A minibinder for bacterial D,D-heptose 1,7-bisphosphate phosphatase

A loop tyrosine marks this site on bacterial D,D-heptose 1,7-bisphosphate phosphatase, where helices 1 and 3 of a 68-residue minibinder meet a surface rich in arginines and aromatic rings. All structures and binding effects described here are predicted by computation, and none is an experimental finding.

Target sequence: MKRPVVFLDRDGTINEEVGYLNHLSRFRLLPRAAEGIRLLKEAGFAVVVITNQSGIARGFFPKTLVEEVHALMQELLAREGATLDGIYYCPHHPDEGCYCRKPRPGLVERAAQELGLDLCRAYVVGDRFTDLQLAKNINAKGVLVLTGYGRGEHLYYLPRLGLKPDLVAEDLFEAAQKIISHENLNR

Starting binder sequence: QTIEDKVRDDFEEYGVELDEDTIKNIIYKTRQKEVEKAGRELTIDEEYKLFGKVRDVMYEVLAEYLDQ

That tyrosine is target Y149. Binder helix 1 runs from target Y20 toward R128 and F129, while helix 3 stretches from target R28 past Y149 to R160. Each round makes replacements in the parent sequence, the best binder so far, and "position" always refers to the binder.

Round 1. T to L at position 2 with I to V at position 27 is computed to be favorable. On helix 1, threonine only grazes target Y20 and N22, whereas leucine rests against both and reaches F60. Position 27, on helix 2, has no lasting target contact either way. Better hydrophobic coverage by leucine is the likelier cause, though the replacements are not tested separately. Both enter the parent sequence.

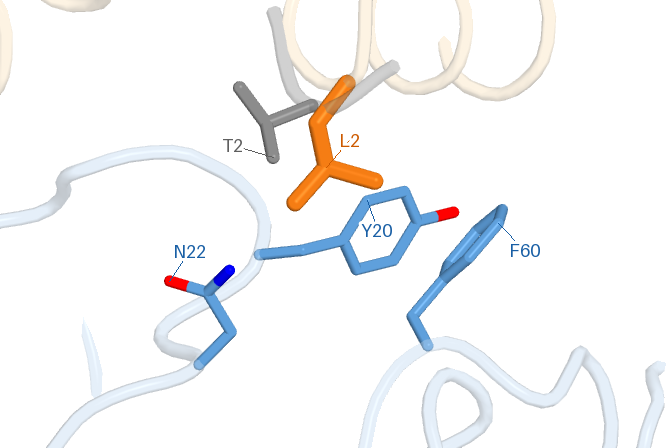
T to L at position 2, with the old side chain gray, the new one orange, and target Y20, N22 and F60 blue. Throughout, dashed lines are the polar contacts of just the one model drawn; some don't hold up in repeat predictions, and the text doesn't count them.

Round 2. F to H at position 51 with R to Y at position 55 is predicted to be deleterious. In the middle of helix 3, histidine keeps most of the phenylalanine's contacts but loses target E17. Tyrosine picks up E17 but lacks arginine's hydrogen bond to the target G148 backbone. Binder Y59 also loses its hold on target Y149, and binder A63 leaves target Y156, suggesting that the helix sits less snugly.

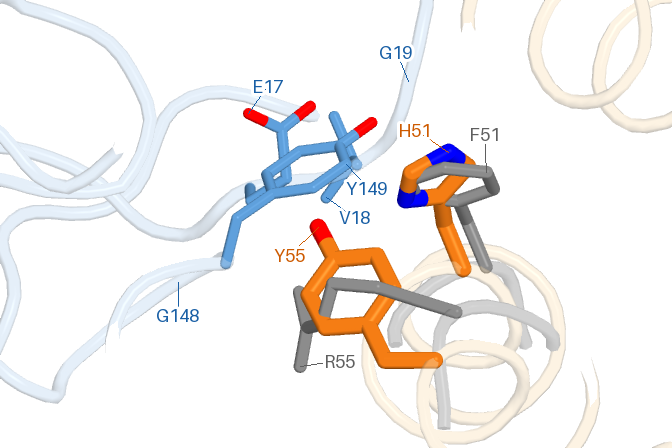
F to H at position 51 and R to Y at position 55, beside target E17, G148 and Y149.

Round 3. D to E at position 10 with E to A at position 13 is computed to be strongly unfavorable. On helix 1, the longer acid at position 10 keeps its hydrogen bond to target Y149 and gains a salt bridge to R128. Alanine, however, gives up salt bridges to target R101 and R128 and most contact with F129. The gain apparently cannot make up for shortening and neutralizing position 13.

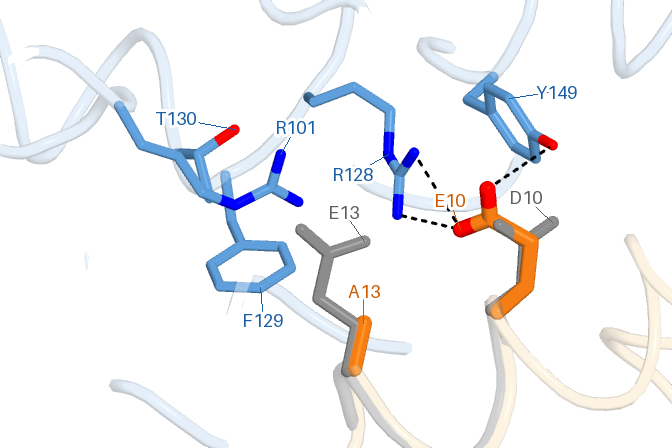
D to E at position 10 and E to A at position 13, near target R101, R128, F129 and Y149.

Round 4. For L to E at position 62 with L to R at position 66, the prediction is strongly deleterious. Glutamate adds a hydrogen bond to target Y157. Near the end of helix 3, arginine loses leucine's contact with that ring and brings a positive charge beside target R160, so repulsion and poorer packing are plausible causes. Binder R55 also stops packing against target G148, and binder Y59 loses its bond to the target Y149 backbone.

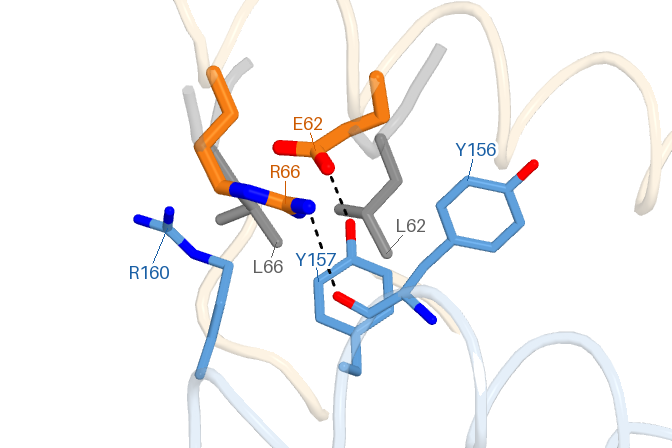
L to R at position 66 and L to E at position 62, with target Y156, Y157 and R160.

Round 5. T to S at position 22, Y to I at position 48 and K to Y at position 49 are together predicted to be neutral. Position 22 lies on helix 2, off the interface. Early in helix 3, isoleucine keeps contact with target R26 and adds R28, while the new tyrosine removes a positive charge near R28 and leans on target E16. These apparent gains bring no clear benefit, and the parent sequence stands.

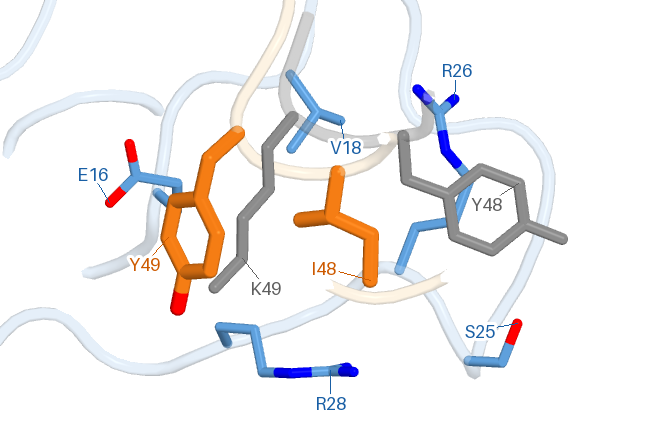
Y to I at position 48 and K to Y at position 49, near target E16, R26 and R28.

Round 6. The combination of E to D at position 17, Y to I at position 48 and Y to A at position 65 is predicted to be beneficial. Where tyrosine at position 48 touches only target R26, isoleucine now nestles among E16, V18, R26 and R28, and binder I44 reaches target S25. Positions 17 and 65 make no stable target contact. Closer seating of helix 3 may help, but the same isoleucine appears in the neutral round 5, so it cannot take sole credit. All three replacements are carried forward.

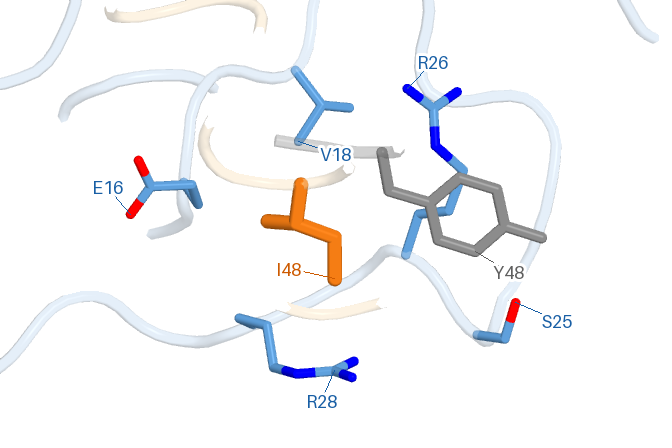
Y to I at position 48, among target E16, V18, S25, R26 and R28.

Round 7. E to I at position 13, Y to Q at position 14 and Y to I at position 59 are computed to be highly unfavorable as a set. In the parent sequence, the glutamate pairs with target R128, and both tyrosines hydrogen-bond to target E153 while lying against nearby rings. The variant cannot be placed reliably on the target, so its contacts are unknown. Removing so much polar and aromatic contact at once probably undermines the interface.

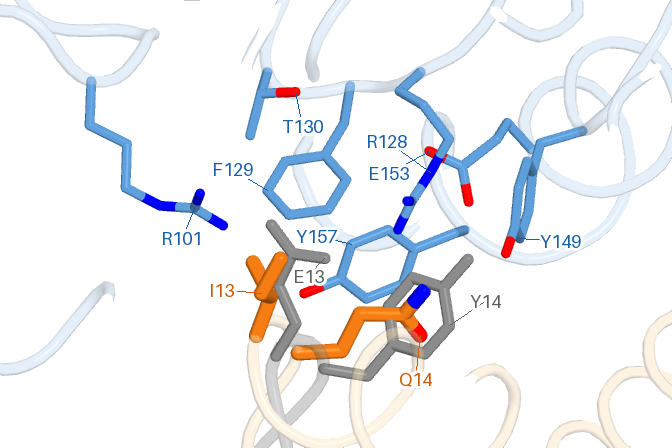
Y to Q at position 14 and E to I at position 13, overlaid on the parent's pose near target R128, F129 and E153.

Round 8. Y to F at position 14, M to F at position 58 and A to M at position 63 give a strongly deleterious prediction. Without its hydroxyl, position 14 still packs but cannot hydrogen-bond to target R128 and E153. Position 58 loses target Y149, and binder Y59 loses its bond to that residue's backbone, while position 63 stays on target Y156. The missing hydroxyl is a reasonable suspect, although its effect is not isolated.

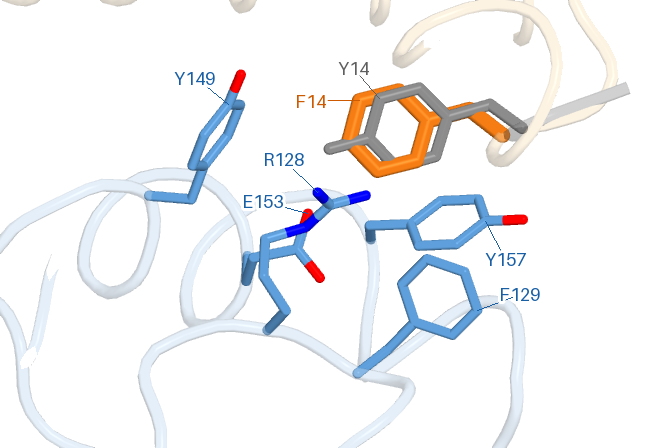
Y to F at position 14, with target R128, F129, E153 and Y157.

Round 9. Q to N at position 1 with D to E at position 45 is computed to be neutral. The binder's first residue stays clear of the target, and either acid at position 45 forms a salt bridge with target R28. The flexible arginine seems to accommodate both lengths. Neither replacement is kept.

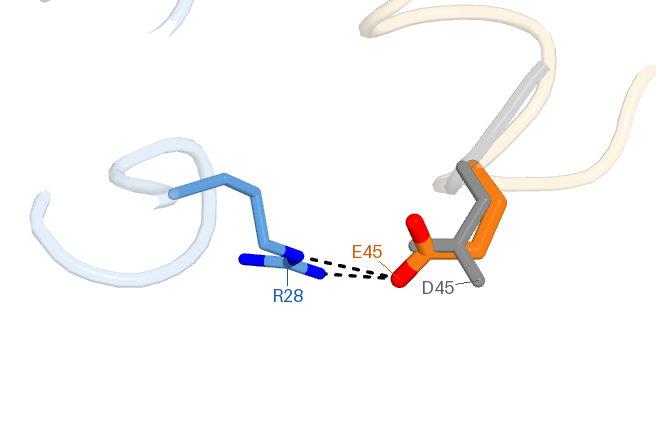
D to E at position 45, beside target R28.

Round 10. T to N at position 43, I to E at position 44 and I to F at position 48 leave the prediction essentially unchanged. Loop position 43 remains off the interface, and position 44 loses target S25. Phenylalanine covers the same target residues as isoleucine, which suggests room for either hydrophobic shape. The parent sequence is retained.

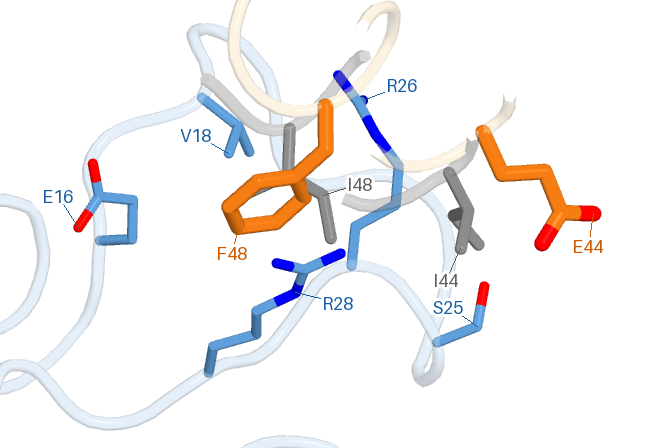
I to F at position 48 and I to E at position 44, near target E16, V18, S25, R26 and R28.

Round 11. N to Q at position 25 with E to A at position 64 is predicted to be neutral. These positions, on helices 2 and 3, have no persistent target contact before or after, which fits the result. Neither change is adopted.

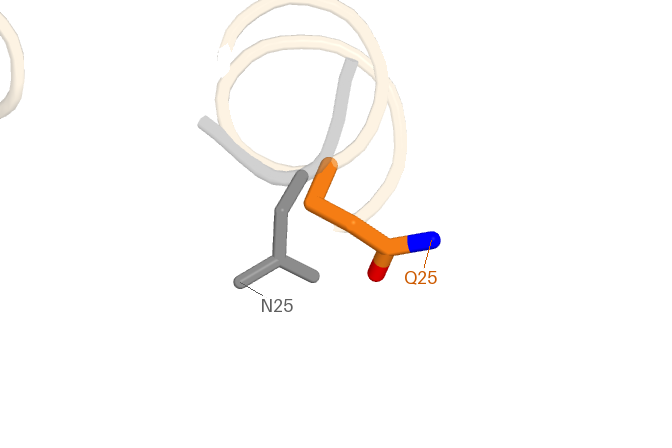
N to Q at position 25, with no target residue near enough to draw.

Round 12. For K to A at position 6 with F to H at position 51, the computed effect is neutral. Alanine still touches target G19 and Y20 and removes a positive charge near R128. Histidine here keeps all of phenylalanine's partners, target E17, V18, G19 and Y149. Binder D5 and D9 gain packing against target Y20, while binder E13 loses its salt bridge to target R128. Gains and losses may cancel, and the parent sequence stays.

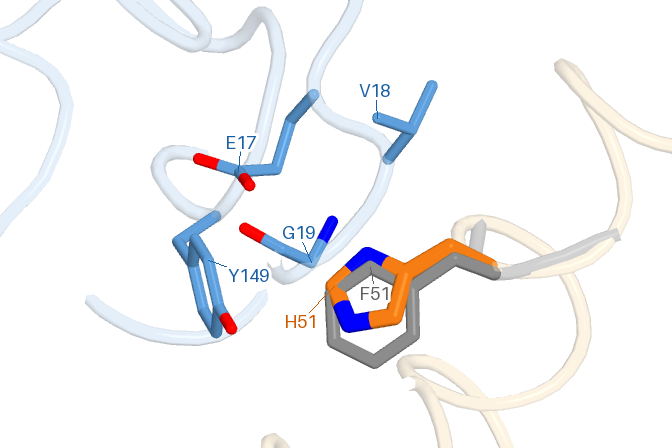
F to H at position 51, against target E17, V18, G19 and Y149.

Round 13. D to M at position 10, M to R at position 58 and Y to V at position 59 are jointly predicted to be highly deleterious. All the original side chains touch target Y149, with the aspartate and tyrosine also hydrogen-bonding to it. No dependable bound arrangement emerges for the variant, plausibly because the enclosure around Y149 is disrupted from both helices.

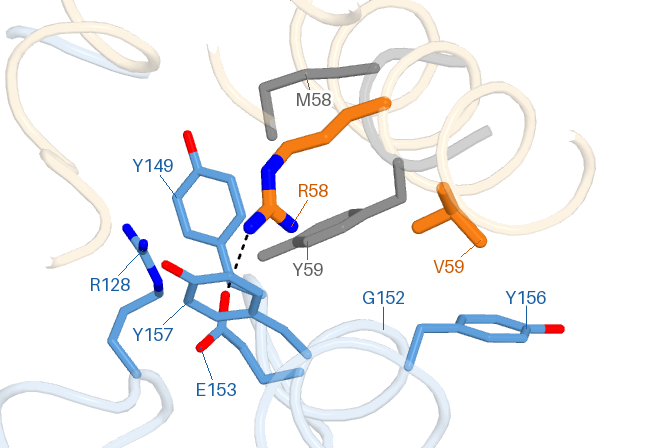
Y to V at position 59 and M to R at position 58, near target Y149, E153 and Y156.

Round 14. R to Y at position 55 with L to I at position 62 is computed to be very unfavorable. Tyrosine stays against target Y149 but loses both the packing and the backbone hydrogen bond at G148. Packing also thins at binder E13, I44 and I48. Since position 62 has no stable contact either way, and round 2 shares this tyrosine, losing the arginine is the probable cause.

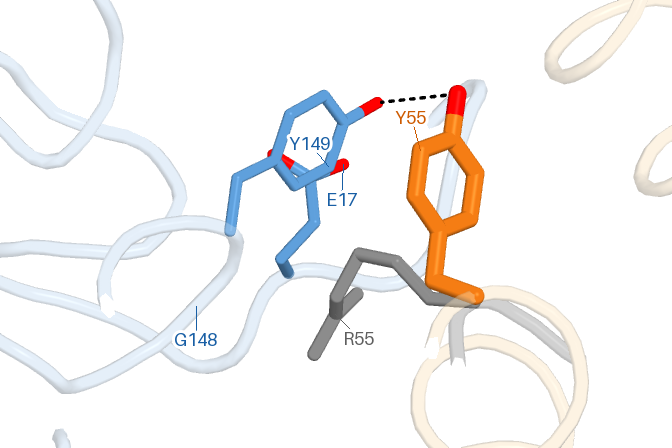
R to Y at position 55, with target E17, G148 and Y149.

Round 15. With D to Y at position 10, R to L at position 55 and L to Q at position 66, the predicted effect is strongly deleterious. The set removes an acid paired with target R128, a hydrogen-bond donor to G148 and a hydrophobic partner for Y157. The variant's placement is too uncertain to show new contacts, and the cost cannot be divided among the replacements.

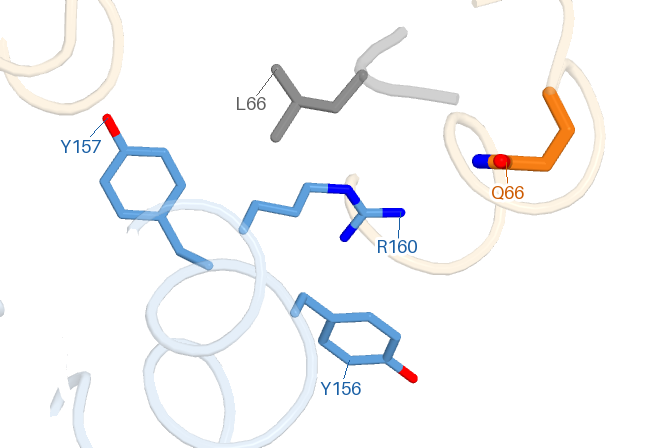
L to Q at position 66, overlaid on the parent's pose near target Y156, Y157 and R160.

Round 16. D to E at position 5 with Y to W at position 59 is predicted to be neutral. Glutamate keeps target F60 and adds Y20. Tryptophan gives up target Y149 and the hydrogen bond to E153, but spreads across G152, E153, Y156 and Y157. Binder D10 also loses its salt bridge to target R128. Broad aromatic packing at position 59 may be able to stand in for tyrosine's hydrogen bonds. The pair is not carried forward.

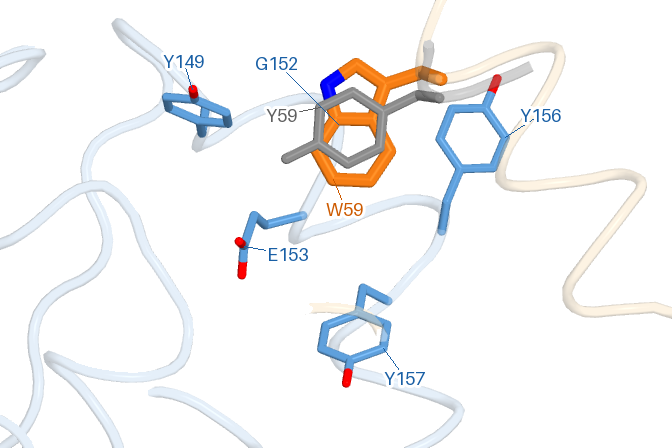
Y to W at position 59, beside target Y149, G152, E153, Y156 and Y157.

Round 17. D to L at position 9, E to F at position 13 and F to Y at position 51 are computed to be strongly unfavorable together. Both new helix 1 side chains pack more widely, but position 9 loses its hydrogen bond to target Y20 and salt bridge to R58, and position 13 loses its bridge to R128. The new tyrosine hydrogen-bonds to target Y149, while binder Y59 ceases to. Hydrophobic contact appears a poor substitute for acids beside these arginines.

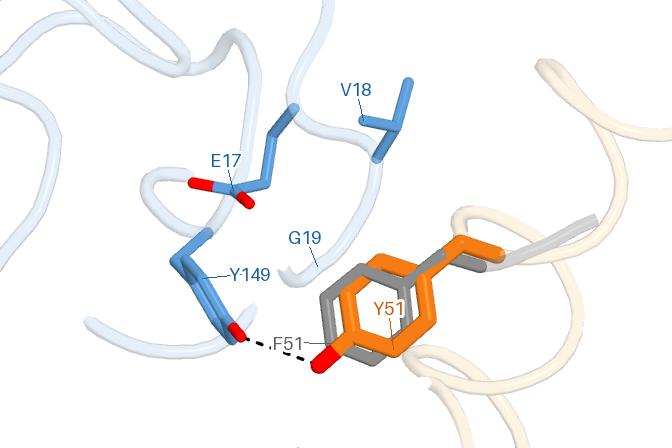
F to Y at position 51, near target E17, V18, G19 and Y149.

Round 18. E to W at position 13 with A to Y at position 63 is predicted to be deleterious. Tryptophan keeps target F129 and adds T130 but forfeits the salt bridge to R128. Position 63 remains against target Y156. Lost charge or added bulk at either position could account for the result.

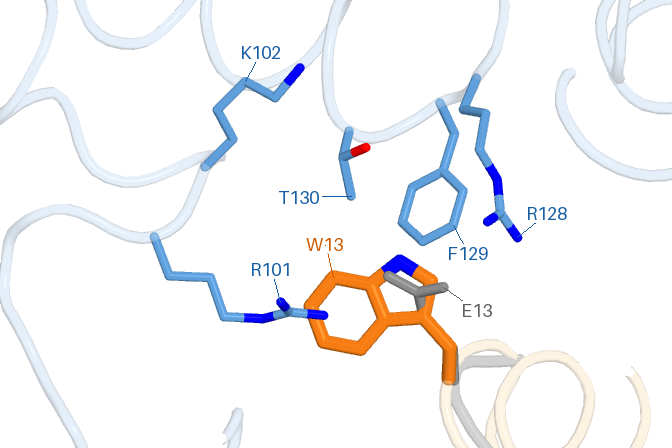
E to W at position 13, with target R101, R128, F129 and T130.

The best design overall is the one from round 6, predicted to be far more favorable than the start. It carries L2, D17, V27, I48 and A65 as its replacements.

Final binder sequence: QLIEDKVRDDFEEYGVDLDEDTIKNIVYKTRQKEVEKAGRELTIDEEIKLFGKVRDVMYEVLAEALDQ

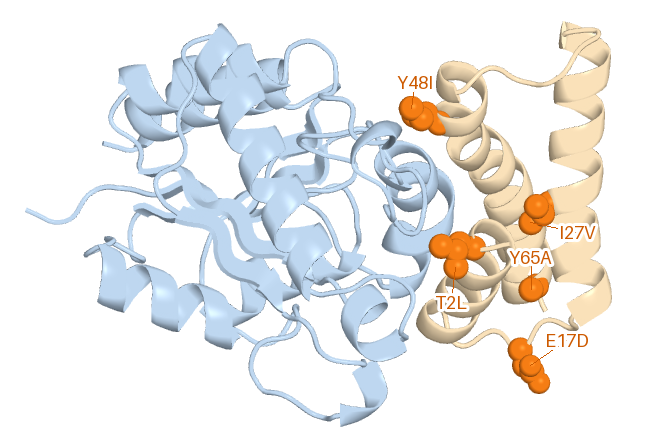
The whole final complex, with the target pale blue, the binder pale orange and side chains that differ from the start as orange spheres.

The predictions favor a binder that surrounds target Y149, here with binder D10, F51, R55, M58 and Y59. Position 55 appears to want arginine, which reaches the target G148 backbone. Position 59 suits a large aromatic, tyrosine or tryptophan, and position 51 takes phenylalanine or, in one combination, histidine. On helix 1, the preference is for acids at positions 9, 10 and 13, facing target R58 and R128, and for tyrosine at position 14, linking target R128 and E153. Hydrophobic side chains suit the edges: leucine at positions 2 and 66, and isoleucine or phenylalanine at position 48. Either acid serves at position 45.

Because every round combines replacements, these preferences are inferences. The predictions argue against hydrophobic substitutes for the acids at positions 9, 10 and 13, loss of the hydroxyl at position 14, tyrosine at position 55, small branched side chains at position 59 and positive charge beside target R160.